# Reading an antibody interface with a NIPSNAP protein, mutation by mutation

The target was a bacterial NIPSNAP domain-containing protein.

Target sequence: MIYDHRTYTCRPGTIRKHLTLYGEHGFDVQRRHLGEPIVYGAVETGDVNSYVHIWCYDDAADRAARRAALAADPEWQVYLKRSAEAGYLVSQVNQLLAPVPFFTPKRG

Starting antibody Fv, numbered sequentially along each chain: VH: QVQLVQSGAEVKKPGASVKVSCKASGYTSTSYLIHWVRQAPGQGLEWMGRIYIDEPVAKYAPRLQDRVTMTRDTSTSTVYMELSSLRSEDTAVYYCARLSNYDPNYWGQGTTVTVSS VL: DVVMTQSPLSLPVTLGQPASISCKSSQSFLSSFIPIPINWFQQRPGQSPRRLIYEVSTRDSGVPDRFSGSGSGTDFTLKISRVEAEDVGVYYCMQSVQKPYTFGQGTRLEIK

The predicted pose of the binder on its target:
């Protein structure tokens, strides 16, 4: 099991518009392919133009397969096109995490 | 100005199909998403689904998914809603609309579909 | 599906008096950060619906300031501060948080 911890940053003043765009066009199709995220939230302190989402996979092969299926889905491609046209996102960072033996996140 | 203009009224028999058109005209280059909503006589509003004008991607309400098909002709900025296996309870006014918060809210004039034996 | 339940379903109001329409959702919508996409529509007799309010409380362009929206969680309200004759019609709330989008049953506003 691996976690993909992702931090996306928007231009100041655009994060609410971006998350609305994502919720309308991208979340359903991403969830269909990747499963329920462990966490999805906007940063309230520090870099307030960022949001965090964390996805869980069985292993690196599962992550690769699910991400490939997502990339091939026309609904996801429409979201990526709308997001690129809007220009709200400025950077994306991820970290792959290994689980620790004393904690199991709640599955949603 | 921006307009959603729908095809005319239809009278159909049970078991037939109907195809309603919705043409976007005027200043609509920023709106890619058209929704379909119906209203049975004396009843409320029911969301049927949505389609992009510029991409062949649609999403349907689960209750109608097996009978509804939405298509588009990007060259004429027109979307179509086809409902098959018509029943008397499909008698309604059918609207196309832009419902997204980031688009100006526009509704077509409505298309009356009457299903009677 | 999210069920939107309006009350009252029939609302006779004296001209010039306030009116209030409640809309309750079957699911709680938590939003400390982005606006909840709860919308209010007016449908006058024989006409297509018209959006009055979006994102709970934002008036659409050209909507008089006597219309206001509020709410959070499961409870949402449309208020008309002073009802005018032109306000006669049916009012619908709608959620666009989850698909399928769902409307309330409608509230018929009449001048008594």
């Amino acid at each position: 099991m691996i976690y993909d911890h992702r931090t996306y940053t928007c231009r100041p003043g655009t994060i609410r518009k971006h998350l609305t765009l994502y919720g309308e066009h991208g979340f359903d199709v991403q969830r269909r392919h990747l499963g329920e995220p462990i966490v999805y939230g906007a940063v309230e302190t520090g870099d307030v133009n960022s949001y965090v989402h964390i996805w869980c996979y069985d292993d690196a092969a599962d992550r690769a397969a699910r991400r490939a299926a997502l990339a091939a889905d026309p609904e996801w491609q429409v979201y990526l096109k709308r997001s690129a046209e809007a220009g709200y996102l400025v950077s994306q960072v991820n970290q792959l995490l290994a689980p620790v033996p004393f904690f199991t996140p709640k599955r949603g | 100005q921006v307009q959603l203009v729908q095809s005319g009224a239809e009278v159909k028999k049970p078991g037939a199909s109907v195809k309603v058109s919705c043409k976007a005209s005027g200043y609509t280059s920023t709106s890619y998403l058209i929704h379909w909503v119906r209203q049975a006589p004396g009843q409320g509003l029911e969301w049927m689904g949505r389609i992009y004008i510029d991409e062949p991607v649609a999403k349907y309400a689960p209750r109608l998914q097996d009978r509804v098909t939405m298509t588009r002709d990007t060259s004429t900025s027109t979307v179509y809603m086809e409902l098959s296996s018509l029943r008397s309870e499909d008698t309604a006014v059918y609207y196309c609309a832009r419902l997204s918060n980031y688009d100006p809210n526009y509704w077509g004039q409505g298309t009356t579909v009457t299903v009677s034996s | 599906d999210v069920v939107m339940t309006q009350s009252p379903l029939s609302l006779p109001v004296t001209l010039g008096q306030p009116a209030s329409i409640s809309c309750k959702s079957s699911q709680s919508f938590l939003s400390s950060f982005i606006p909840i996409p709860i919308n209010w529509f007016q449908q006058r007799p024989g006409q297509s619906p018209r959006r009055l309010i979006y994102e709970v409380s934002t008036r659409d362009s050209g909507v008089p300031d006597r219309f206001s929206g509020s709410g959070s969680g499961t409870d949402f309200t449309l208020k008309i501060s002073r009802v005018e004759a032109e306000d006669v019609g049916v009012y619908y709330c709608m959620q666009s948080v989850q698909k399928p989008y769902t409307f309330g049953q409608g509230t018929r506003l009449e001048i008594k």

Every binding outcome here came from a prediction, and the structures too were computed rather than measured.

## Step 1. Heavy-chain E55 and light-chain F33

The starting design served as the first reference, meaning the best design so far. Changing E to N at heavy-chain position 55 and F to L at light-chain position 33 made predicted binding much weaker.

Heavy-chain E55 had rested against target V78. Light-chain F33 had nestled among target I15, R16, L19 and A42, with its backbone hydrogen-bonded to R16. Leucine may have filled that largely nonpolar patch less well, but the variant could not be placed reliably on the target, and neither mutation could be blamed alone. Both were dropped.

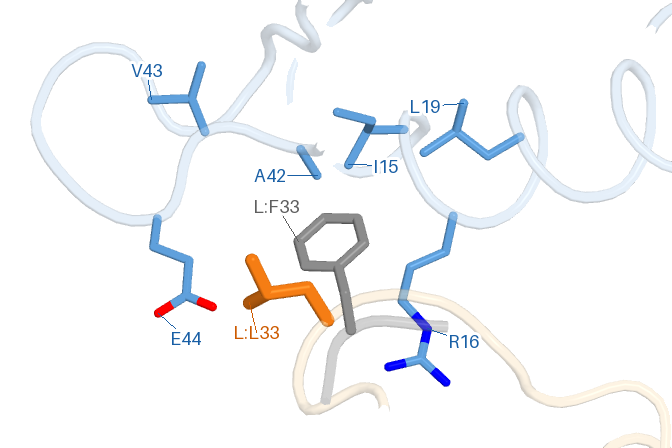
F to L at light-chain position 33, with the old side chain in gray, the new one in orange, and target residues including I15, R16, L19 and A42 in blue. Dashes in these pictures mark polar contacts in a single prediction; the discussion ignores those that don't recur across predictions.

## Step 2. Heavy-chain L33

Computed binding went up with L to D at heavy-chain position 33, and this variant became the reference.

The leucine, in CDR-H1, had only grazed target E24 and H25. Aspartate put a negative charge near target E24, which would ordinarily be a cost, so the local contacts did not explain the gain. Nearby, heavy-chain S31 acquired a hydrogen bond to target E85, suggesting that the benefit came indirectly from how the loop sat.

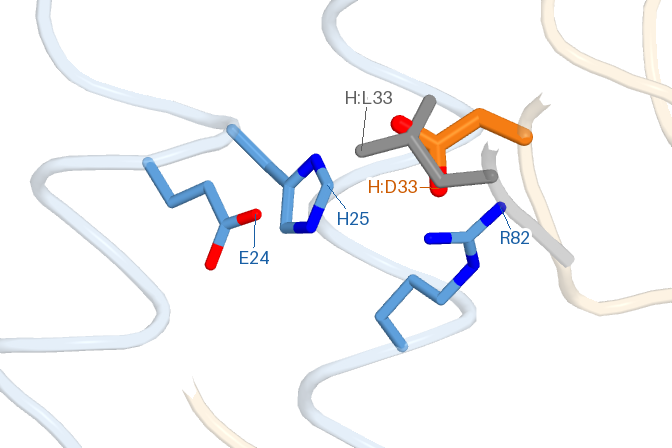
L to D at heavy-chain position 33, beside target E24, H25 and R82.

## Step 3. Heavy-chain Y52

The calculation strongly disfavored Y to I at heavy-chain position 52, so tyrosine stayed.

This CDR-H2 tyrosine had hydrogen-bonded to target H25 and lain against H25, V78 and R82. Isoleucine still touched target H25 and V78, but it had no polar side-chain group and no longer reached R82. The bond from heavy-chain S31 to target E85 also vanished, while one appeared between heavy-chain N101 and target E24. The site seemed to need more than a hydrophobic filler.

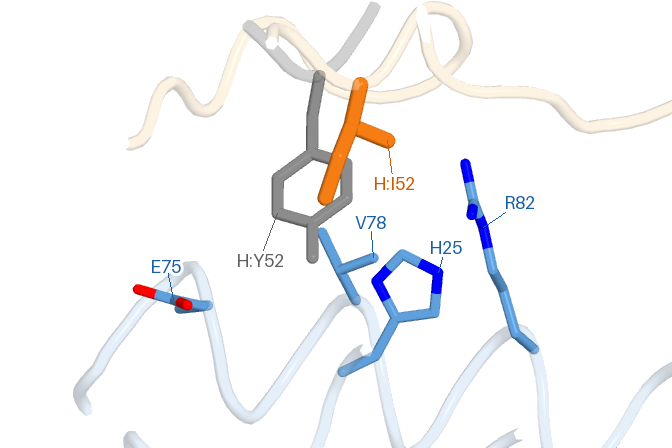
Y to I at heavy-chain position 52, among target H25, E75, V78 and R82.

## Step 4. Light-chain S32

With S to H at light-chain position 32, predicted binding was about the same, and the reference stood.

The CDR-L1 serine had made only glancing contact with target E44, whereas histidine leaned on it and formed a hydrogen bond. A new hydrogen bond need not bring a net gain, because both partners give up bonds to water to make it. That trade may have applied here.

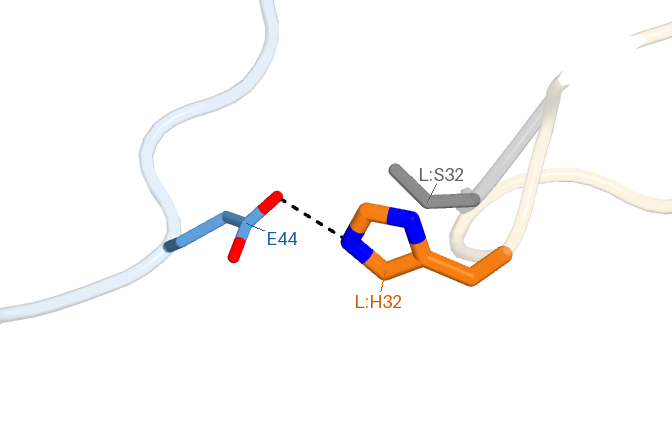
S to H at light-chain position 32, next to target E44.

## Step 5. Heavy-chain Y52 and D54

This step combined Y to S at position 52 with D to Y at position 54, both in the heavy chain. Computed binding went down sharply, and the pair was discarded.

No dependable model of the complex emerged. Serine removed the ring that had covered target H25, V78 and R82, while tyrosine at position 54 removed the negative charge that had formed salt bridges with target K81 and R82. Either loss could have mattered.

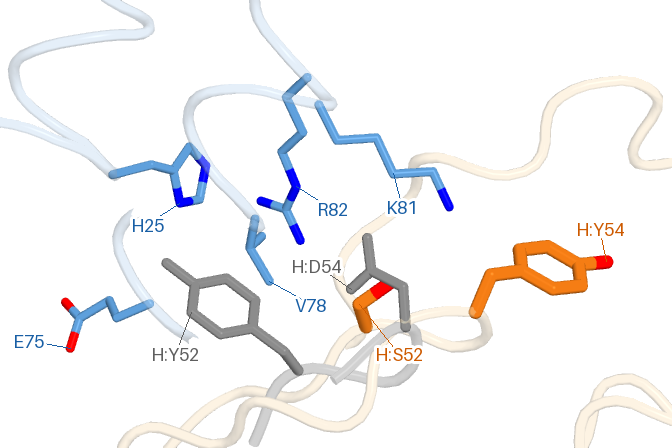
Y to S at heavy-chain position 52 and D to Y at position 54, with target H25, V78, K81 and R82.

## Step 6. Heavy-chain Y52 and Y102

Pairing Y to R at heavy-chain position 52 with Y to Q at heavy-chain position 102 gave weaker predicted binding. Neither mutation was kept.

Arginine preserved the hydrogen bond to target H25 and the packing against H25 and V78. It added a salt bridge to target E75 but also brought positive charge close to target R82. In CDR-H3, glutamine exchanged the tyrosine's packing against target K17 for a hydrogen bond to that residue's backbone and contact with T20. Charge repulsion or the loss of either ring could have outweighed the additions.

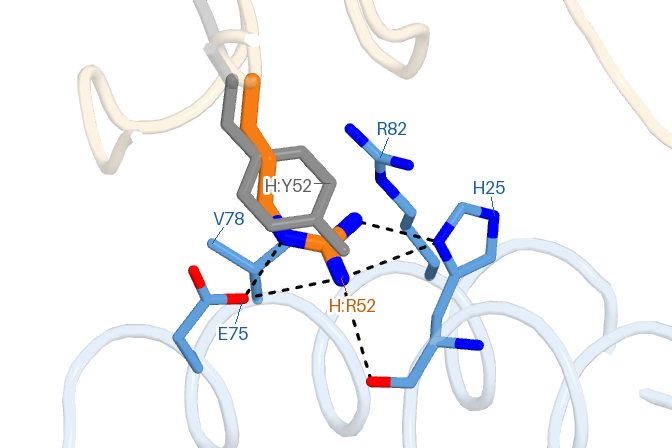
Y to R at heavy-chain position 52, near target H25, E75, V78 and R82.

## Step 7. Heavy-chain Y52 and light-chain E55

A variant carrying Y to I at heavy-chain position 52 and E to T at light-chain position 55 was heavily disfavored by the calculation and set aside.

Its placement on the target was too uncertain to interpret. Light-chain E55, in CDR-L2, had merely brushed target T20. Because the isoleucine had caused a large drop by itself in step 3, it was the likelier cause, and threonine evidently did not rescue it.

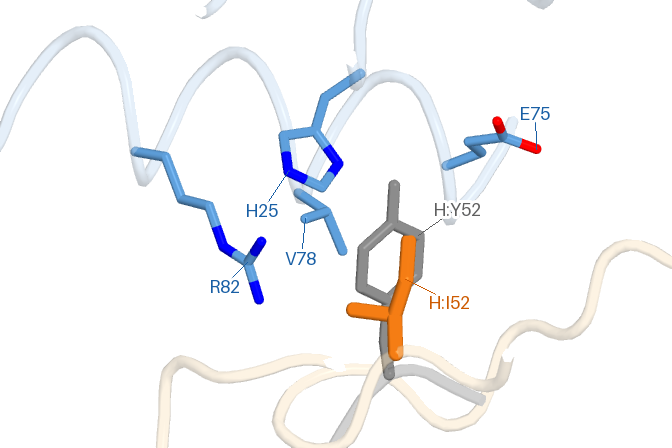
Y to I at heavy-chain position 52, shown with target H25, E75, V78 and R82.

## Step 8. Heavy-chain N101

Computed binding held roughly level after N to Y at heavy-chain position 101, so asparagine remained.

This CDR-H3 residue had been just within reach of target T20 and E24. Tyrosine settled more firmly against T20, but a threonine on a helix offers little surface for a large ring to bury, which may explain the lack of benefit.

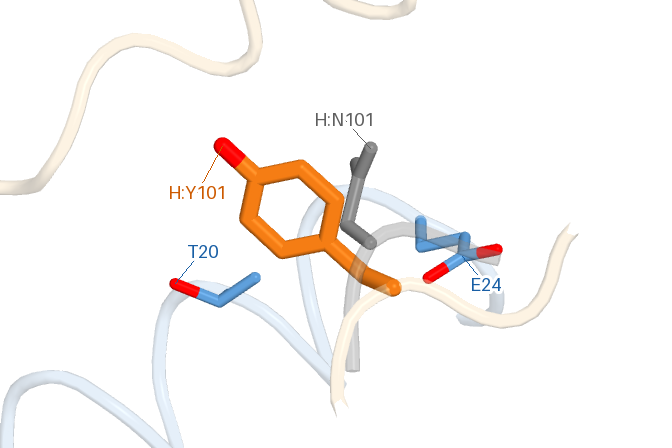
N to Y at heavy-chain position 101, alongside target T20 and E24.

## Step 9. Heavy-chain S31 and Y52

The heavy chain received S to P at position 31 and Y to N at position 52. Predicted binding was far weaker, and the reference was retained.

Proline lacked the hydroxyl that serine could offer target E85, and it may also have constrained the loop. Asparagine lacked the broad ring that had met target H25, V78 and R82. With no trustworthy bound structure, these remained possible causes that could not be separated.

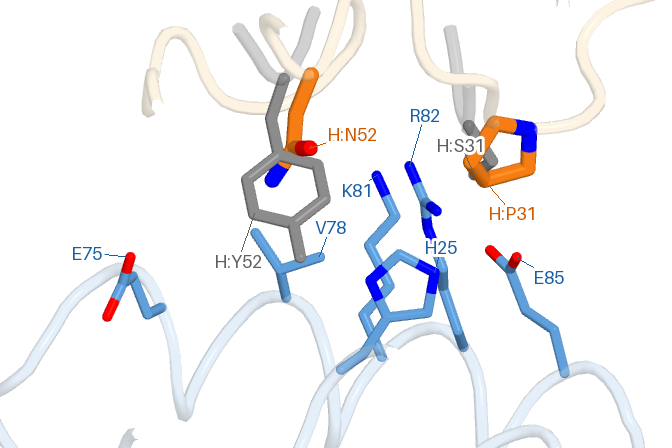
Y to N at heavy-chain position 52 and S to P at position 31, with target H25, V78, R82 and E85.

## Step 10. Heavy-chain S31

The calculation was essentially indifferent to S to T at heavy-chain position 31, and the mutation was not adopted.

Threonine maintained the hydrogen bond to target E85 and added contact with target K81. The position apparently had room for an extra methyl group when the hydroxyl was preserved, but gained little from it.

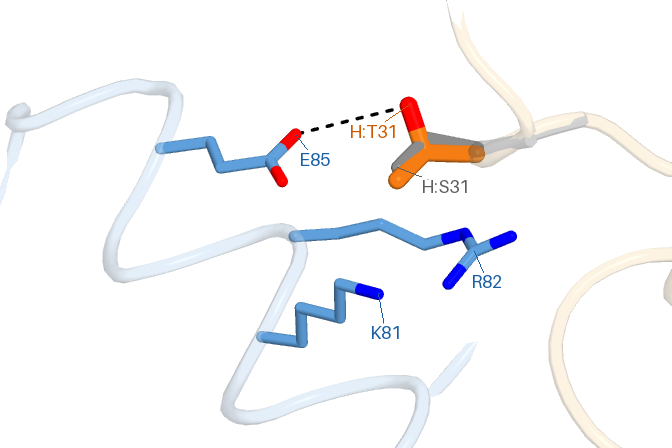
S to T at heavy-chain position 31, facing target K81, R82 and E85.

## Step 11. Light-chain E55

Changing E to S at light-chain position 55 left predicted binding about where it was, and glutamate stayed.

The shorter serine gave up the faint contact with target T20 and found no lasting partner. Since both length and charge could be removed without clear cost, the glutamate probably contributed little.

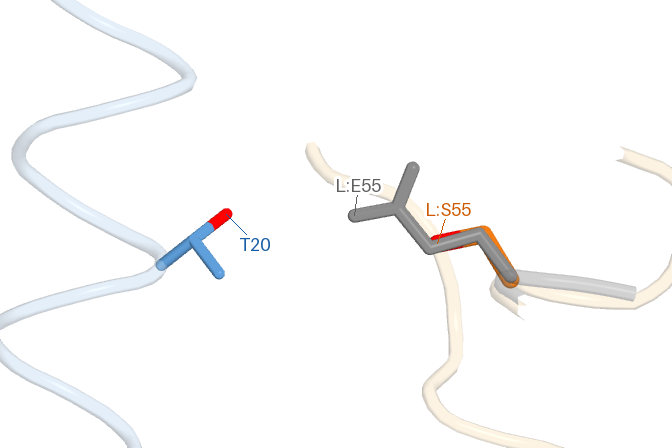
E to S at light-chain position 55, with target T20.

## Step 12. Light-chain S32

After S to N at light-chain position 32, computed binding hardly moved, so the reference kept its serine.

Asparagine made no persistent contact, even with nearby target E44. Serine, histidine and asparagine had thus engaged E44 to different degrees with similar results, suggesting that little depended on this contact.

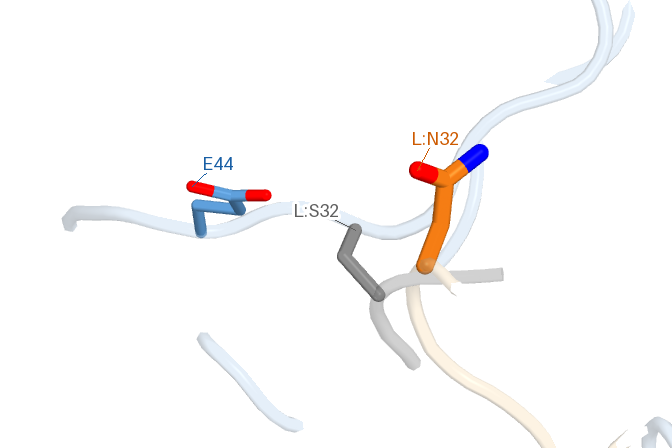
S to N at light-chain position 32, shown with target E44.

## Step 13. Heavy-chain Y102

The mutation Y to W at heavy-chain position 102 was neither clearly favored nor disfavored by the calculation, and it was not carried forward.

Tyrosine had lain along target K17, and tryptophan extended that contact to T20. Lysine's long carbon chain can support nonpolar packing, but enlarging the ring did not seem to improve the fit.

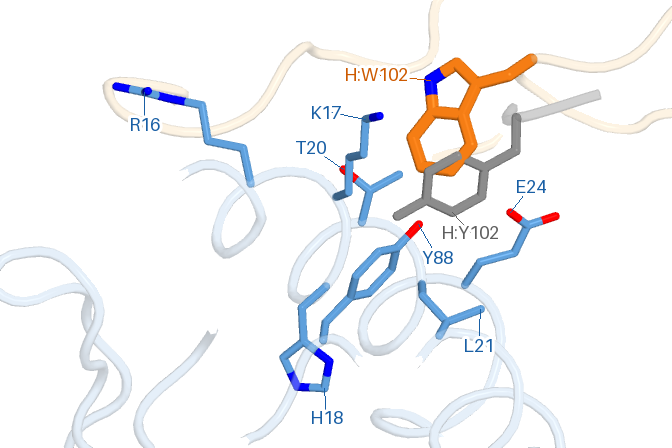
Y to W at heavy-chain position 102, with target residues including K17, T20, L21 and Y88.

## Step 14. Heavy-chain S31 and Y52

Together, S to E at heavy-chain position 31 and Y to R at heavy-chain position 52 sent computed binding steeply down. Both were rejected.

The prediction did not settle on a bound arrangement. Judging from the reference, glutamate would have replaced a hydrogen bond to target E85 with a repelling negative charge, while arginine would again have approached target R82. The drop exceeded that in step 6, hinting at a cost from glutamate, although those variants also differed at heavy-chain position 102.

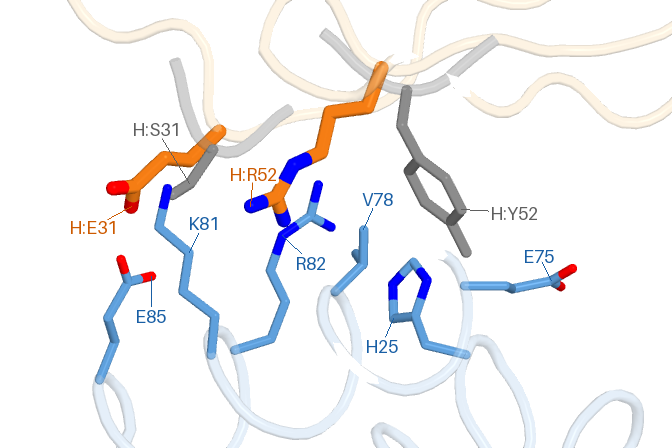
Y to R at heavy-chain position 52 and S to E at position 31, overlaid on the earlier design's pose with target H25, E75, R82 and E85.

## Step 15. Heavy-chain Y52

On its own, Y to N at heavy-chain position 52 made predicted binding much weaker, and tyrosine was retained.

There was no reliable complex to inspect, but this mutation alone sufficed for a loss like that in step 9. A small polar residue had now fared as poorly as the nonpolar isoleucine. Tyrosine probably suited the site because it combined broad packing with a hydrogen bond to target H25 and carried no charge near target R82.

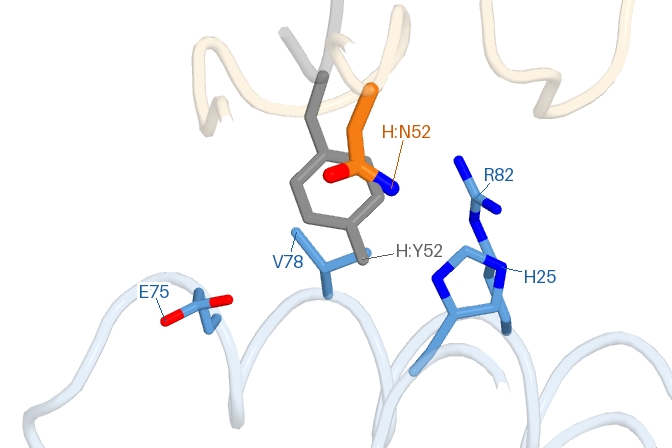
Y to N at heavy-chain position 52, beside target H25, E75, V78 and R82.

## Step 16. Light-chain E55

Computed binding was little changed by E to Y at light-chain position 55, which left the reference in place.

The new ring pressed against target T20, but heavy-chain Y102 lost its contact with target K17. These changes may have offset each other. Taken with the serine result in step 11, the simpler reading was that this light-chain position had little influence.

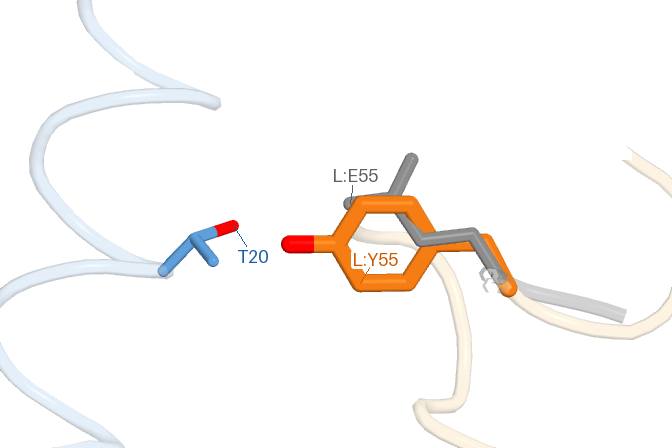
E to Y at light-chain position 55, next to target T20.

## Step 17. Heavy-chain K59 and light-chain F33

Combining K to N at heavy-chain position 59 with F to W at light-chain position 33 made predicted binding stronger. Both mutations entered the reference.

Heavy-chain K59 had sat near the similarly charged target R32. Asparagine removed that charge and hydrogen-bonded to target E75, while heavy-chain R50 gained a bond to the backbone of target E24.

Light-chain W33 kept the contacts with target I15, R16 and A42, including the bond from its own backbone to R16. It lost contact with target L19 but reached E44, adding packing and a hydrogen bond. Tryptophan's ring has an NH donor that phenylalanine lacks, which could suit a nonpolar patch with an acidic edge. Neither mutation was tested alone, so the credit could not be divided.

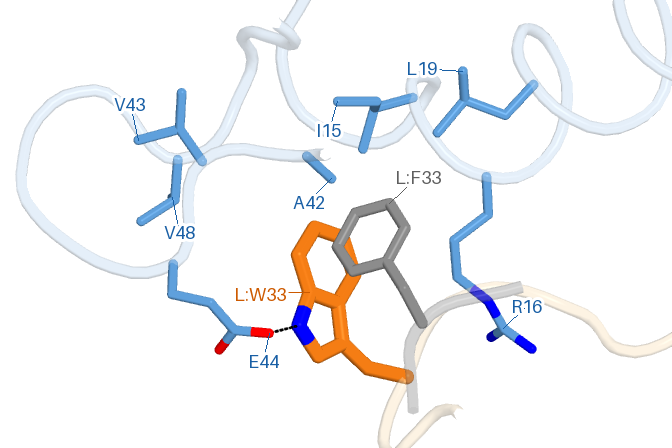
F to W at light-chain position 33, among target I15, R16, L19, A42 and E44.

## Step 18. Heavy-chain Y102

The calculation favored Y to L at heavy-chain position 102, and the variant became the reference.

Tyrosine had by then been touching target K17 and T20. Leucine kept those contacts and also reached target L21. Since tryptophan had made no clear difference in step 13, a branched shape probably suited this helix better than added aromatic bulk. Elsewhere, heavy-chain E55 gained a salt bridge to target K81 and heavy-chain S100 a hydrogen bond to target E24, so some benefit may have been indirect.

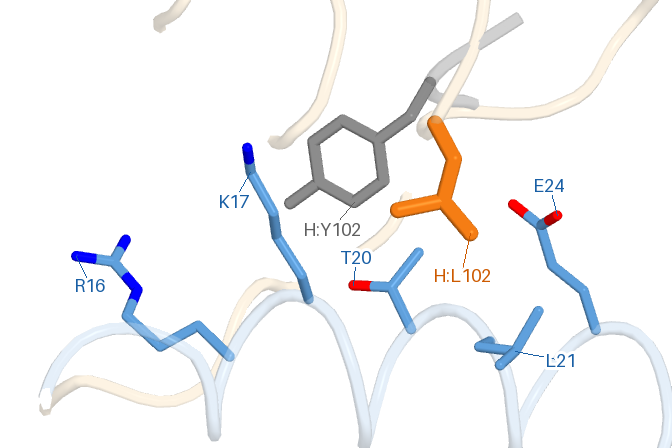
Y to L at heavy-chain position 102, with target R16, K17, T20, L21 and E24.

## The resulting design

The best design overall came from step 18, with predicted binding far stronger than at the start and a confidently modelled interface. Its heavy chain carried L to D at position 33, K to N at position 59 and Y to L at position 102. Its light chain carried F to W at position 33.

Final sequence: VH: QVQLVQSGAEVKKPGASVKVSCKASGYTSTSYDIHWVRQAPGQGLEWMGRIYIDEPVANYAPRLQDRVTMTRDTSTSTVYMELSSLRSEDTAVYYCARLSNLDPNYWGQGTTVTVSS VL: DVVMTQSPLSLPVTLGQPASISCKSSQSFLSSWIPIPINWFQQRPGQSPRRLIYEVSTRDSGVPDRFSGSGSGTDFTLKISRVEAEDVGVYYCMQSVQKPYTFGQGTRLEIK

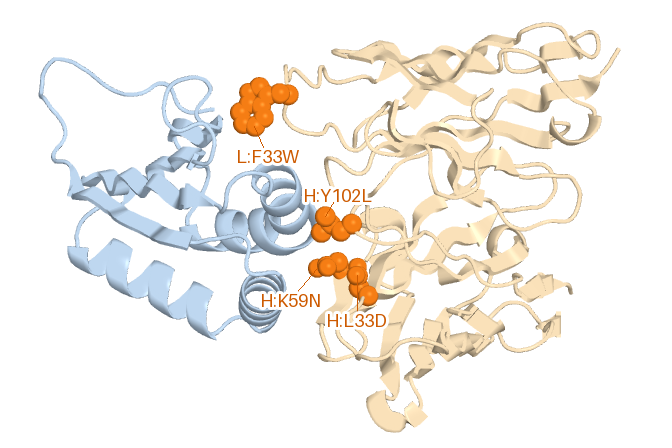
The whole final complex, with the target in pale blue, the antibody in pale orange, and side chains that differ from the start as orange spheres.

## What this target wanted from a binder

The predictions most clearly favored tyrosine at heavy-chain position 52, hydrogen-bonded to target H25 and resting on H25 and V78. At heavy-chain position 102 they preferred a branched nonpolar leucine against target K17, T20 and L21. They also appeared to favor a large aromatic at light-chain position 33, against target I15, R16 and A42, although that evidence came only from paired mutations.

Polar contacts surrounded these sites in the favored design. Acidic heavy-chain D54 and E55 faced the basic patch of target K81 and R82, and light-chain K99 paired with target D28. Heavy-chain R50 and the neutral N59 both engaged target E75, though none of these pairings was tested in isolation. Serine or threonine at heavy-chain position 31 supplied a hydroxyl for target E85, and aspartate was preferred to leucine at heavy-chain position 33 for reasons that stayed unclear.

The predictions argued against replacing heavy-chain Y52 and, less firmly, against placing positive charge beside target R82 or negative charge beside target E85. They gave little reward for extra contacts at light-chain positions 32 and 55 or heavy-chain position 101.